# Substitutions in a nanobody designed against thioredoxin 1

Target, thioredoxin 1 from Escherichia coli O157:H7: SDKIIHLTDDSFDTDVLKADGAILVDFWAEWCGPCKMIAPILDEIADEYQGKLTVAKLNIDQNPGTAPKYGIRGIPTLLLFKNGEVAATKVGALSKGQLKEFLDANLA

Starting nanobody, numbered sequentially along the chain: QLQLVESGGGLVQAGGSMRLSCAASGSIIDKFMGWHRQAPGKQRELVAAIYDDMLYYDDSVKGRFTISRDNTKNTVYLQMNSLKVEDTAVYYCARDEDAYLYRSYWGQGTQVTVSS

A model of the two together, with the target as the first chain:
């Protein structure tokens, strides 16, 4: 989706840490089956939560420097940032309904 | 310790159908279950997956392949219709165990050969 920000290790500070509002960051890799399952869900969420949430993705193979800073030990991992700070974490694949519950609970 | 055993592969003519089965030695409830395939000289690719009520299909198989499961038999199925020569591959069943480290358990694979 053209609404998803594709992060790099170099852009993470500007696009996530210095951004105002809520940003959901998906840590993923091409070899990760569950990551591929949730990718279409993230596209839908980016559209549905426009104005409430920015969705971003970081490929951990191409950008190996960021995941260790947040103690990420498995993928997919979703980190919800609010005003540059981690507000919530969800690990593993989940349904669209589960993702919406997670977001709604943490965006209120 | 977890065992995944694929069956149902073989030789089929283009346009035909085939159903693969994957019997797991343990529960598949609340588990990510997937079918992957690997053609000679190509990388292994995810073809279809099922998790809870969610389904995933690669674009190359949408509308032709259907993944399903029977939780009481700990078995996952892949119904393959309208088969094409390019579907020829070894098909592997996989189960993801661990959200913290991506960890897959794999079966031995079953050969599917589609002839023209």
């Amino acid at each position: 989706s053209d609404k998803i920000i594709h992060l790099t290790d170099d852009s993470f500070d500007t696009d996530v840490l210095k951004a105002d509002g809520a940003i959901l960051v998906d840590f993923w890799a091409e070899w990760c089956g569950p990551c591929k399952m949730i990718a279409p869900i993230l596209d839908e969420i980016a559209d549905e939560y426009q104005g409430k949430l920015t969705v971003a993705k970081l490929n951990i193979d191409q950008n190996p420097g960021t995941a260790p800073k947040y103690g990420i030990r498995g993928i997919p991992t979703l980190l919800l940032f609010k005003n540059g700070e981690v507000a919530a974490t969800k690990v593993g694949a989940l349904s669209k309904g589960q993702l919406k519950e997670f977001l709604d609970a943490n965006l209120a | 310790q977890l065992q995944l055993v694929e069956s149902g592969g073989g030789l089929v003519q283009a346009g035909g159908s085939m159903r693969l089965s994957c019997a797991a030695s343990g529960s598949i409830i609340d588990k990510f279950m997937g079918w992957h395939r690997q053609a000679p000289g190509k990388q292994r690719e995810l073809v279809a997956a099922i998790y809870d009520d969610m389904l995933y299909y690669d674009d190359s198989v949408k509308g032709r392949f259907t993944i399903s499961r029977d939780n009481t038999k700990n078995t996952v199925y892949l119904q393959m219709n309208s088969l094409k020569v390019e579907d020829t591959a070894v098909y592997y069943c996989a189960r993801d165990e661990d959200a913290y480290l991506y960890r897959s358990y794999w079966g031995q694979g079953t050969q599917v050969t589609v002839s023209s």

All structures and binding outcomes here are computed, and none has been checked by experiment.

## 1. M54→L and A99→D

Binder M54, in CDR2, rests against target M37, I41, L94 and S95, while A99, in CDR3, grazes target G74, I75 and V91. Adding M54→L and A99→D should weaken binding, so the starting design remains the baseline. No reliable pose emerges, and the two effects cannot be separated.

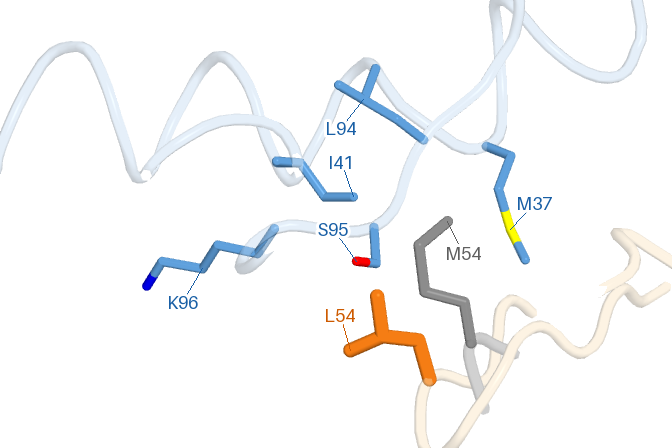
M54→L, with the old side chain gray, the new one orange, and target residues including M37, I41 and L94 blue. Only one of the repeated predictions is pictured each time, with dashes for its possible hydrogen bonds; the description keeps to bonds found in a majority of the models.

## 2. A99→G and Y102→F

A99→G removes the methyl group near target I75, and Y102→F removes the hydroxyl from a CDR3 ring lying against target W31. No net effect on binding is predicted, and neither is kept. The variant's placement is too uncertain to interpret.

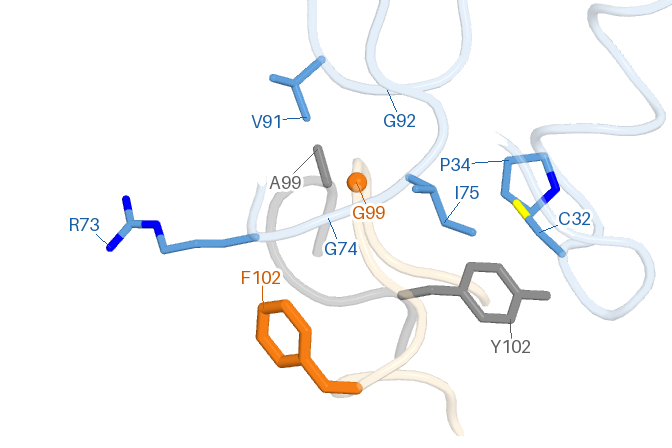
A99→G and Y102→F with target R73, G74, I75 and V91.

## 3. D96→E

Binder D96, in CDR3, contacts target P34. Introducing D96→E improves predicted binding and sets a new baseline. Glutamate retains P34 and hydrogen-bonds to the target G33 backbone, while binder framework residue L46 gains target K36. The extra methylene probably brings the carboxylate within reach of the start of this helix.

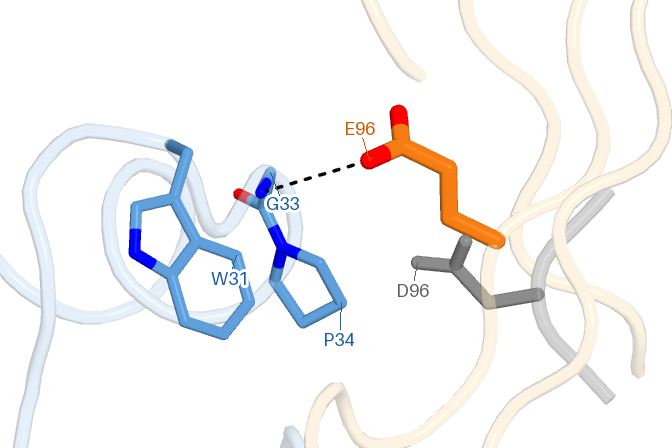
D96→E with target W31, G33 and P34.

## 4. M54→W and D98→T

M54→W enlarges the side chain against target M37, L94 and S95. D98→T alters a CDR3 residue skimming target G74–P76 and V91–A93. The target is predicted to associate far less readily with this variant, which is dropped. No dependable pose is found; crowding by the indole is plausible, but threonine may contribute.

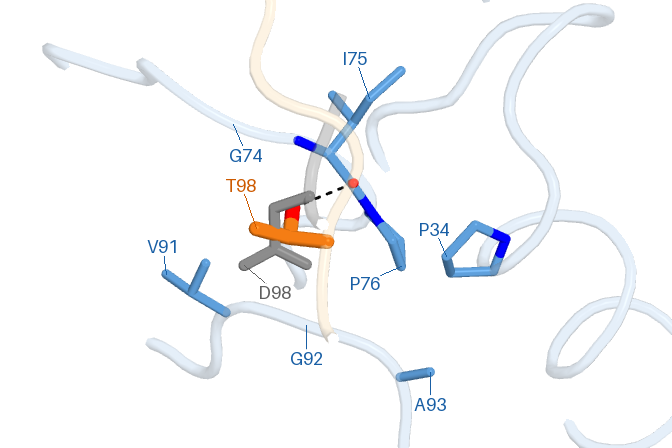
D98→T with target G74–P76 and V91–A93.

## 5. D98→S

D98→S alone removes the charge beside those same two target segments. Predicted affinity is essentially unaltered, and the baseline stands. Serine also makes only glancing contact. Binder M54 gains target A93 and binder Y100 forms a backbone hydrogen bond with target R73, but binder L46 leaves target G33, so gains and losses may cancel.

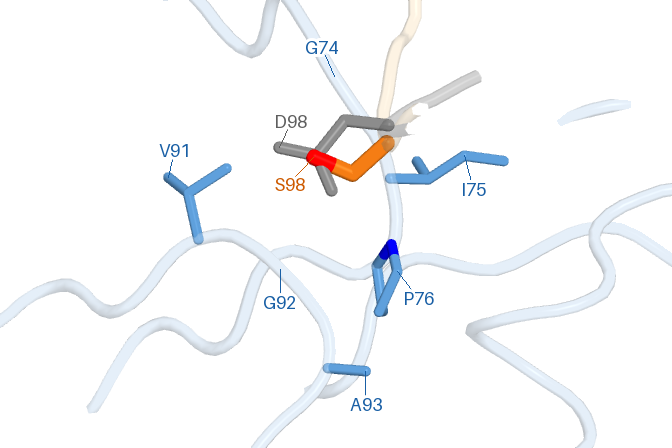
D98→S with target G74, I75, V91 and G92.

## 6. F32→Y

Binder F32, in CDR1, covers target G33, P34 and M37. Adding a hydroxyl through F32→Y should make binding weaker, so phenylalanine stays. The pose is unresolved, but this largely nonpolar patch may offer a buried hydroxyl neither room nor a partner.

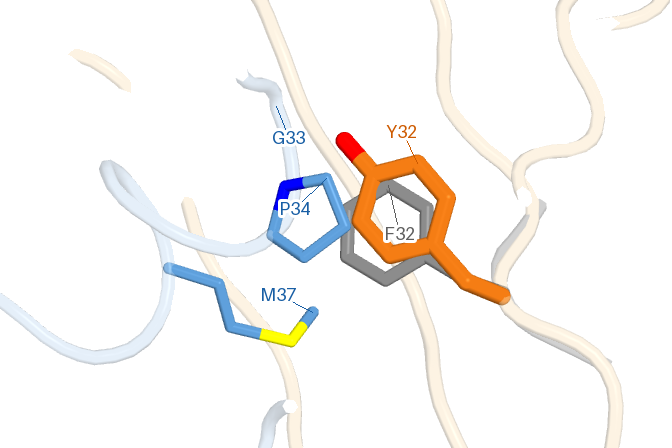
F32→Y with target G33, P34 and M37.

## 7. M54→L and L101→G

The binder is changed by M54→L, against target M37, L94 and S95, and L101→G, at a CDR3 position brushing target R73. Severe impairment of binding is predicted, and both are discarded. No credible pose is available, although glycine could make the loop more flexible and costlier to order.

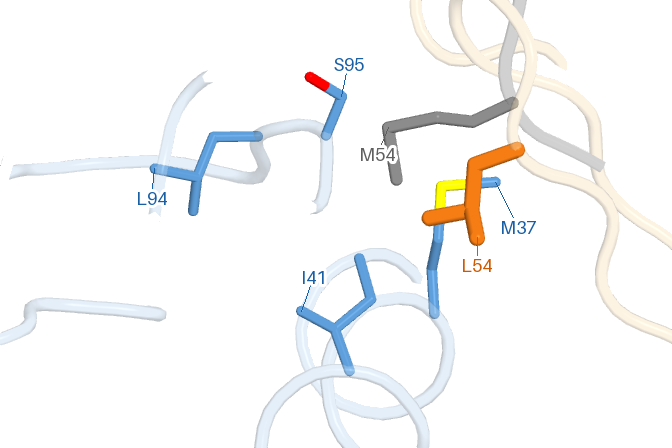
M54→L with target M37, I41, L94 and S95.

## 8. Y51→V and D98→A

Binder Y51, in CDR2, contacts target M37 and A93, while D98 lies loosely over the surface around target I75 and G92. Introducing Y51→V and D98→A brings no appreciable shift in predicted binding, and the baseline holds. Valine keeps M37, alanine meets G92, and binder Y100 gains a backbone bond with target R73, possibly compensating for the lost ring.

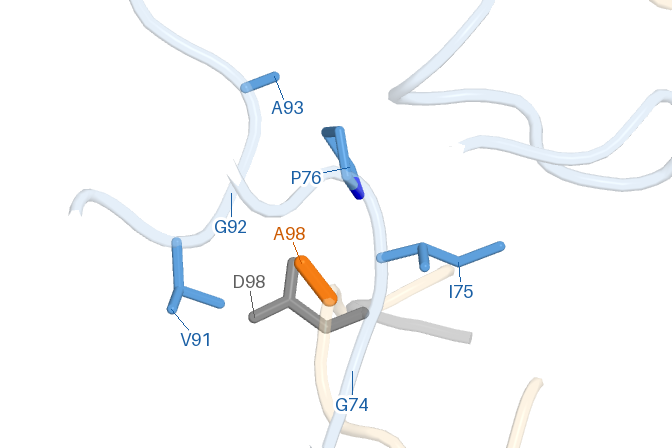
D98→A with target I75, P76, V91 and G92.

## 9. A99→W and Y102→V

In the baseline, binder A99 contacts target W31 and I75 and bonds backbone to backbone with I75; binder Y102 only grazes W31. With A99→W and Y102→V, expected affinity is about the same, and neither is retained. Tryptophan lies against target R73, G74 and V91, while valine makes no lasting contact. The new packing and a bond from binder Y100 to the R73 backbone may offset the lost I75 bond.

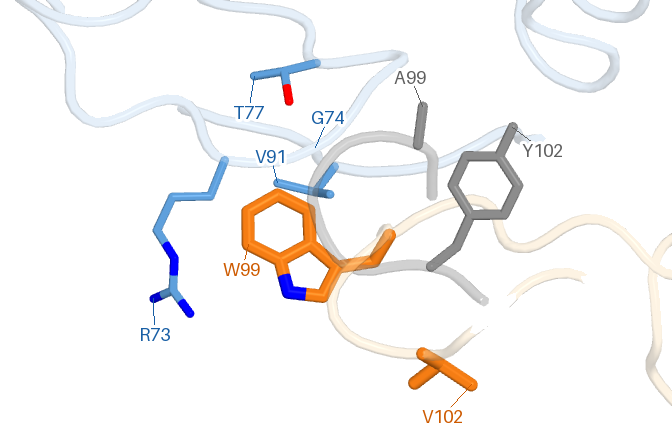
A99→W and Y102→V with target R73, G74 and V91, the old binder overlaid on the new pose.

## 10. E96→D and Y102→F

E96→D shortens the side chain engaging target G33 and P34, and Y102→F alters the ring near target W31. This variant is predicted to bind much less readily than the baseline and is set aside. It has no trustworthy pose, but variant 3 suggests that lost reach toward G33 contributes.

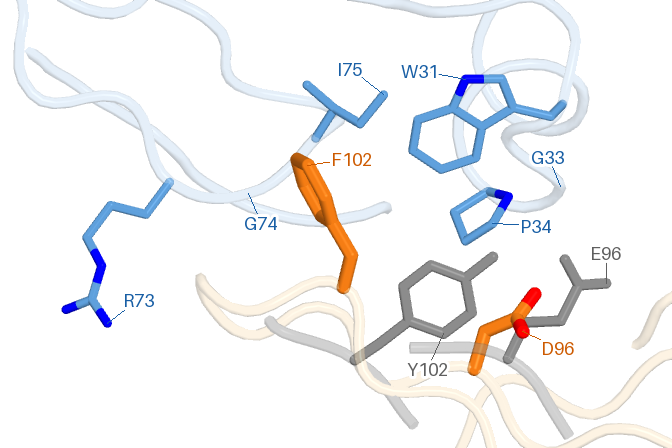
E96→D and Y102→F with target W31, G33, P34 and R73.

## 11. E96→Q and A99→I

E96→Q neutralizes the group bonded to target G33, and A99→I adds bulk against target W31 and I75. Predicted affinity is compromised, so the baseline stays. Glutamine bonds to the W31 and G33 backbones, but isoleucine only brushes target R73 and G74. Binder D98 takes over the I75 bond, and binder L101 meets target W31 and I60. These gains may be outweighed as binder L46 and Y56 lose target K36, and L46 also loses G33.

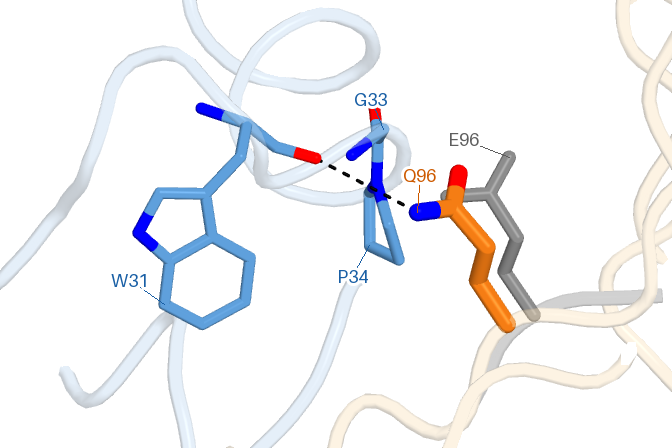
E96→Q with target W31, G33 and P34.

## 12. A99→F

A99→F places a ring where alanine meets target W31 and I75. Adding it should leave binding little different, and it is not kept. Phenylalanine merely grazes target R73, but binder D98 and Y100 form backbone bonds with I75 and R73, respectively. The loop apparently accommodates bulk by rearranging its backbone pairing.

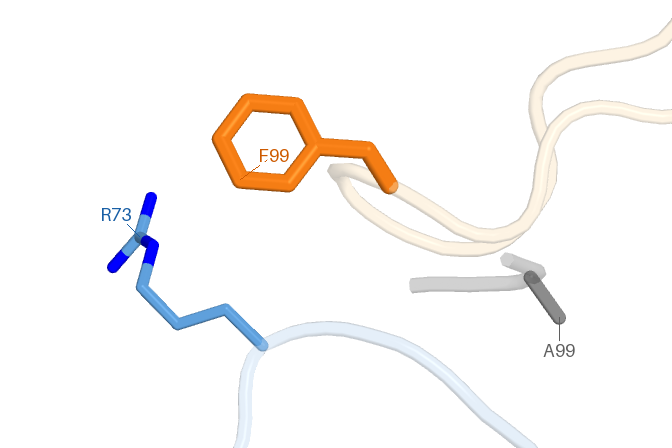
A99→F with target R73, the old binder overlaid on the new pose.

## 13. E96→D and L101→V

The binder is changed by E96→D, at target G33 and P34, and L101→V, at the edge of target R73. A large impairment of binding is predicted, and the pair is rejected. The pose is uncertain, but the resemblance to variant 10 again suggests that aspartate is too short.

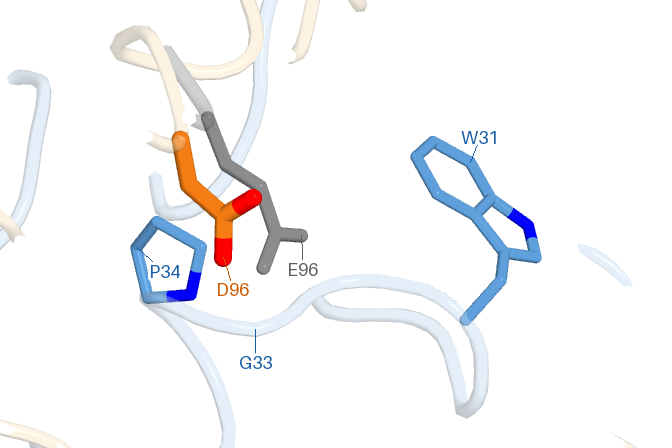
E96→D with target W31, G33 and P34.

## 14. Y51→Q and D98→F

Binder Y51 touches target M37 and A93, and D98 skims target G74–P76 and V91–A93. Introducing Y51→Q and D98→F gives a slight improvement in predicted binding, and both enter the baseline. Glutamine keeps M37, phenylalanine settles against V91 and G92, and binder M54 picks up A93. Added nonpolar contact may help, though neither substitution is tested alone.

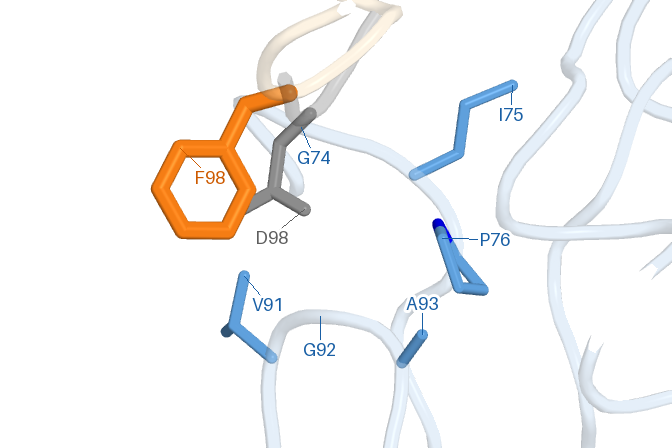
D98→F with target I75, V91, G92 and A93.

## 15. M54→L

M54→L puts a branched side chain where methionine contacts target M37, A93, L94 and S95. Modeled affinity is effectively unchanged, so methionine remains. Leucine keeps the same partners, and binder F98 gains target I75. The two similarly sized hydrophobic residues appear interchangeable here, which casts suspicion on the accompanying substitutions in variants 1 and 7.

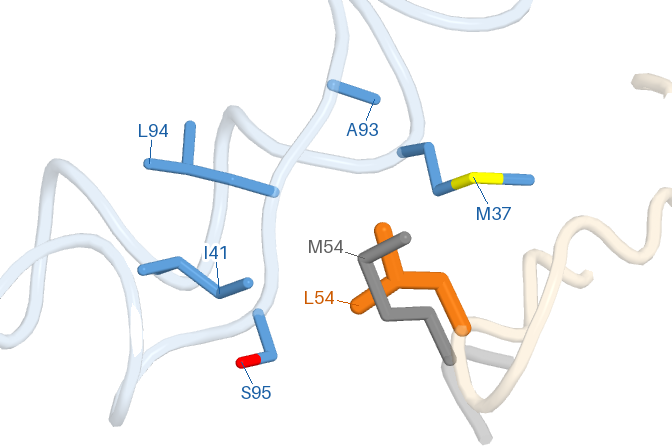
M54→L with target M37, A93, L94 and S95.

## 16. M54→L and F98→S

M54→L, at the same target patch, is paired with F98→S, which removes the ring from target V91 and G92. The target is predicted to associate far more readily with this variant, which becomes the baseline. Serine hydrogen-bonds to the target I75 backbone, binder Y102 gains I75, and leucine contacts target M37, I41 and S95. Comparison with variant 15 points to serine and probably its new bond. The benefit seems to depend on context, since serine neither forms that bond nor helps in variant 5.

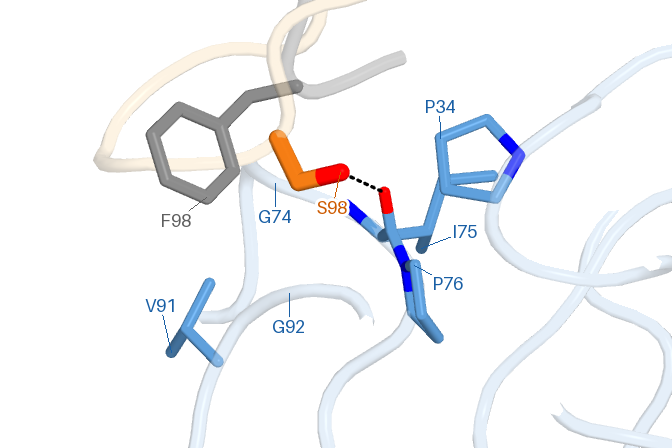
F98→S with target G74, I75, P76, V91 and G92.

## 17. L55→I and Y102→D

Binder L55, in CDR2, grazes target M37. Binder Y102 contacts target W31 and I75 and shares a backbone bond with target R73. With L55→I and Y102→D, predicted affinity is severely compromised, and both are dropped. Neither new residue holds a contact, and the pose shifts. Binder A99 gains target W31, C32 and a backbone bond to I75, but binder E96 and S98 lose their hydrogen bonds and binder Y56 leaves M37. Replacing a packed ring with a charge is the likelier cause, though it is not isolated.

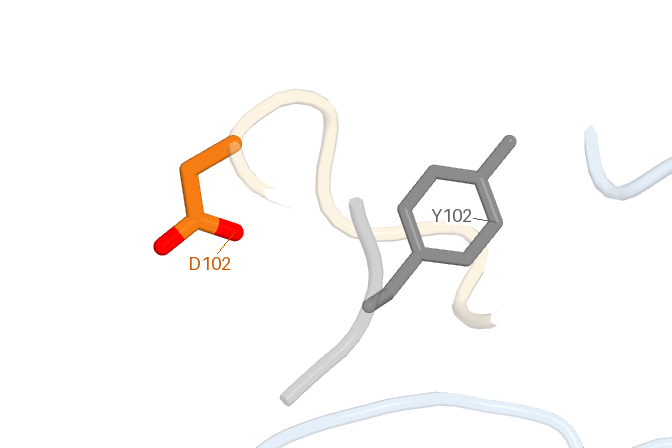
Y102→D, the old binder overlaid on the new pose, with no target residue near enough to draw.

## 18. Y100→D

Binder Y100, in CDR3, lightly touches target R73 and G74. Adding Y100→D should make binding slightly tighter, and it is carried forward. Aspartate remains just as peripheral, and binder Y102 loses target I75. The contacts do not explain the gain, although attraction to the positive R73 is possible.

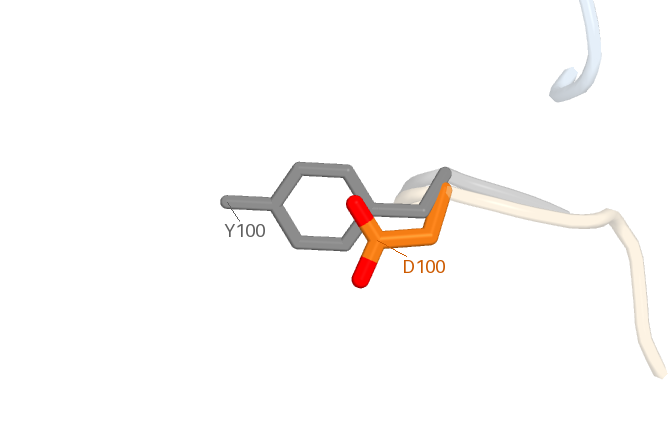
Y100→D, with no target residue near enough to draw.

## 19. Q51→W and L101→E

The binder is changed by Q51→W, against target M37, and L101→E, at the fringe of target R73 and G74. Marked impairment of binding is predicted, and the baseline is retained. Without a reliable pose, crowding by tryptophan cannot be distinguished from the cost of another charge in an already acidic loop.

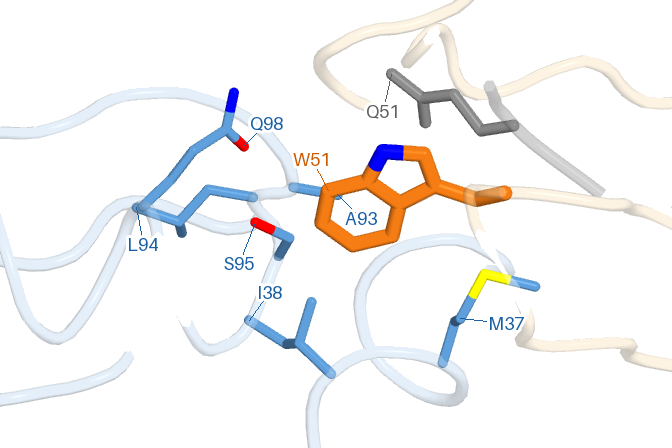
Q51→W with target M37, I38, A93 and L94.

## Final design and target preferences

The best design is variant 18: QLQLVESGGGLVQAGGSMRLSCAASGSIIDKFMGWHRQAPGKQRELVAAIQDDLLYYDDSVKGRFTISRDNTKNTVYLQMNSLKVEDTAVYYCAREESADLYRSYWGQGTQVTVSS

It carries Y51→Q, M54→L, D96→E, D98→S and Y100→D. Its interface is modeled with confidence, and its predicted binding is far better than that of the starting nanobody.

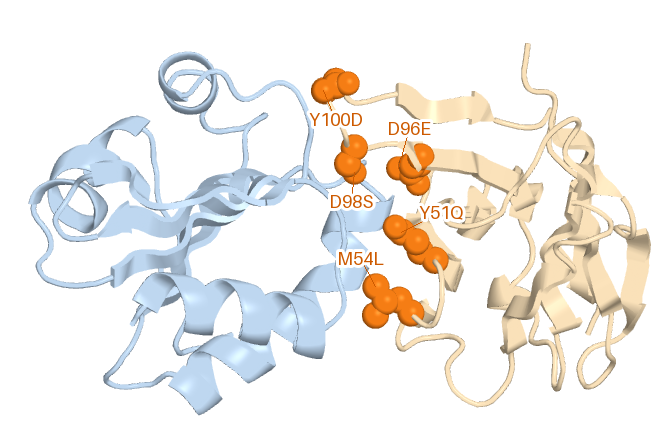
The final complex, with the target pale blue, the binder pale orange and side chains that differ from the start as orange spheres.

The predictions favor largely nonpolar coverage of the target helix bearing G33, P34, K36 and M37, supplied by binder F32, L46, L54 and Y56. Position 32 prefers phenylalanine to tyrosine, and position 54 suits a medium-sized hydrophobic residue. Position 51 reaches target M37 without needing a ring.

In CDR3, they favor hydrogen bonds to the target backbone: glutamate at 96 to reach G33 and, alongside binder Q51 and L54, serine at 98 to reach I75. Binder Y102 adds aromatic contact with target W31 and a backbone bond with target R73. Position 99 tolerates aromatic bulk without benefit, and aspartate at 100 offers a small advantage.

The predictions argue most clearly against shortening binder E96 or adding a hydroxyl to F32. Tryptophan at 51 or 54, aspartate at 99 or 102, and replacement of L101 also warrant caution, though that evidence comes only from paired substitutions.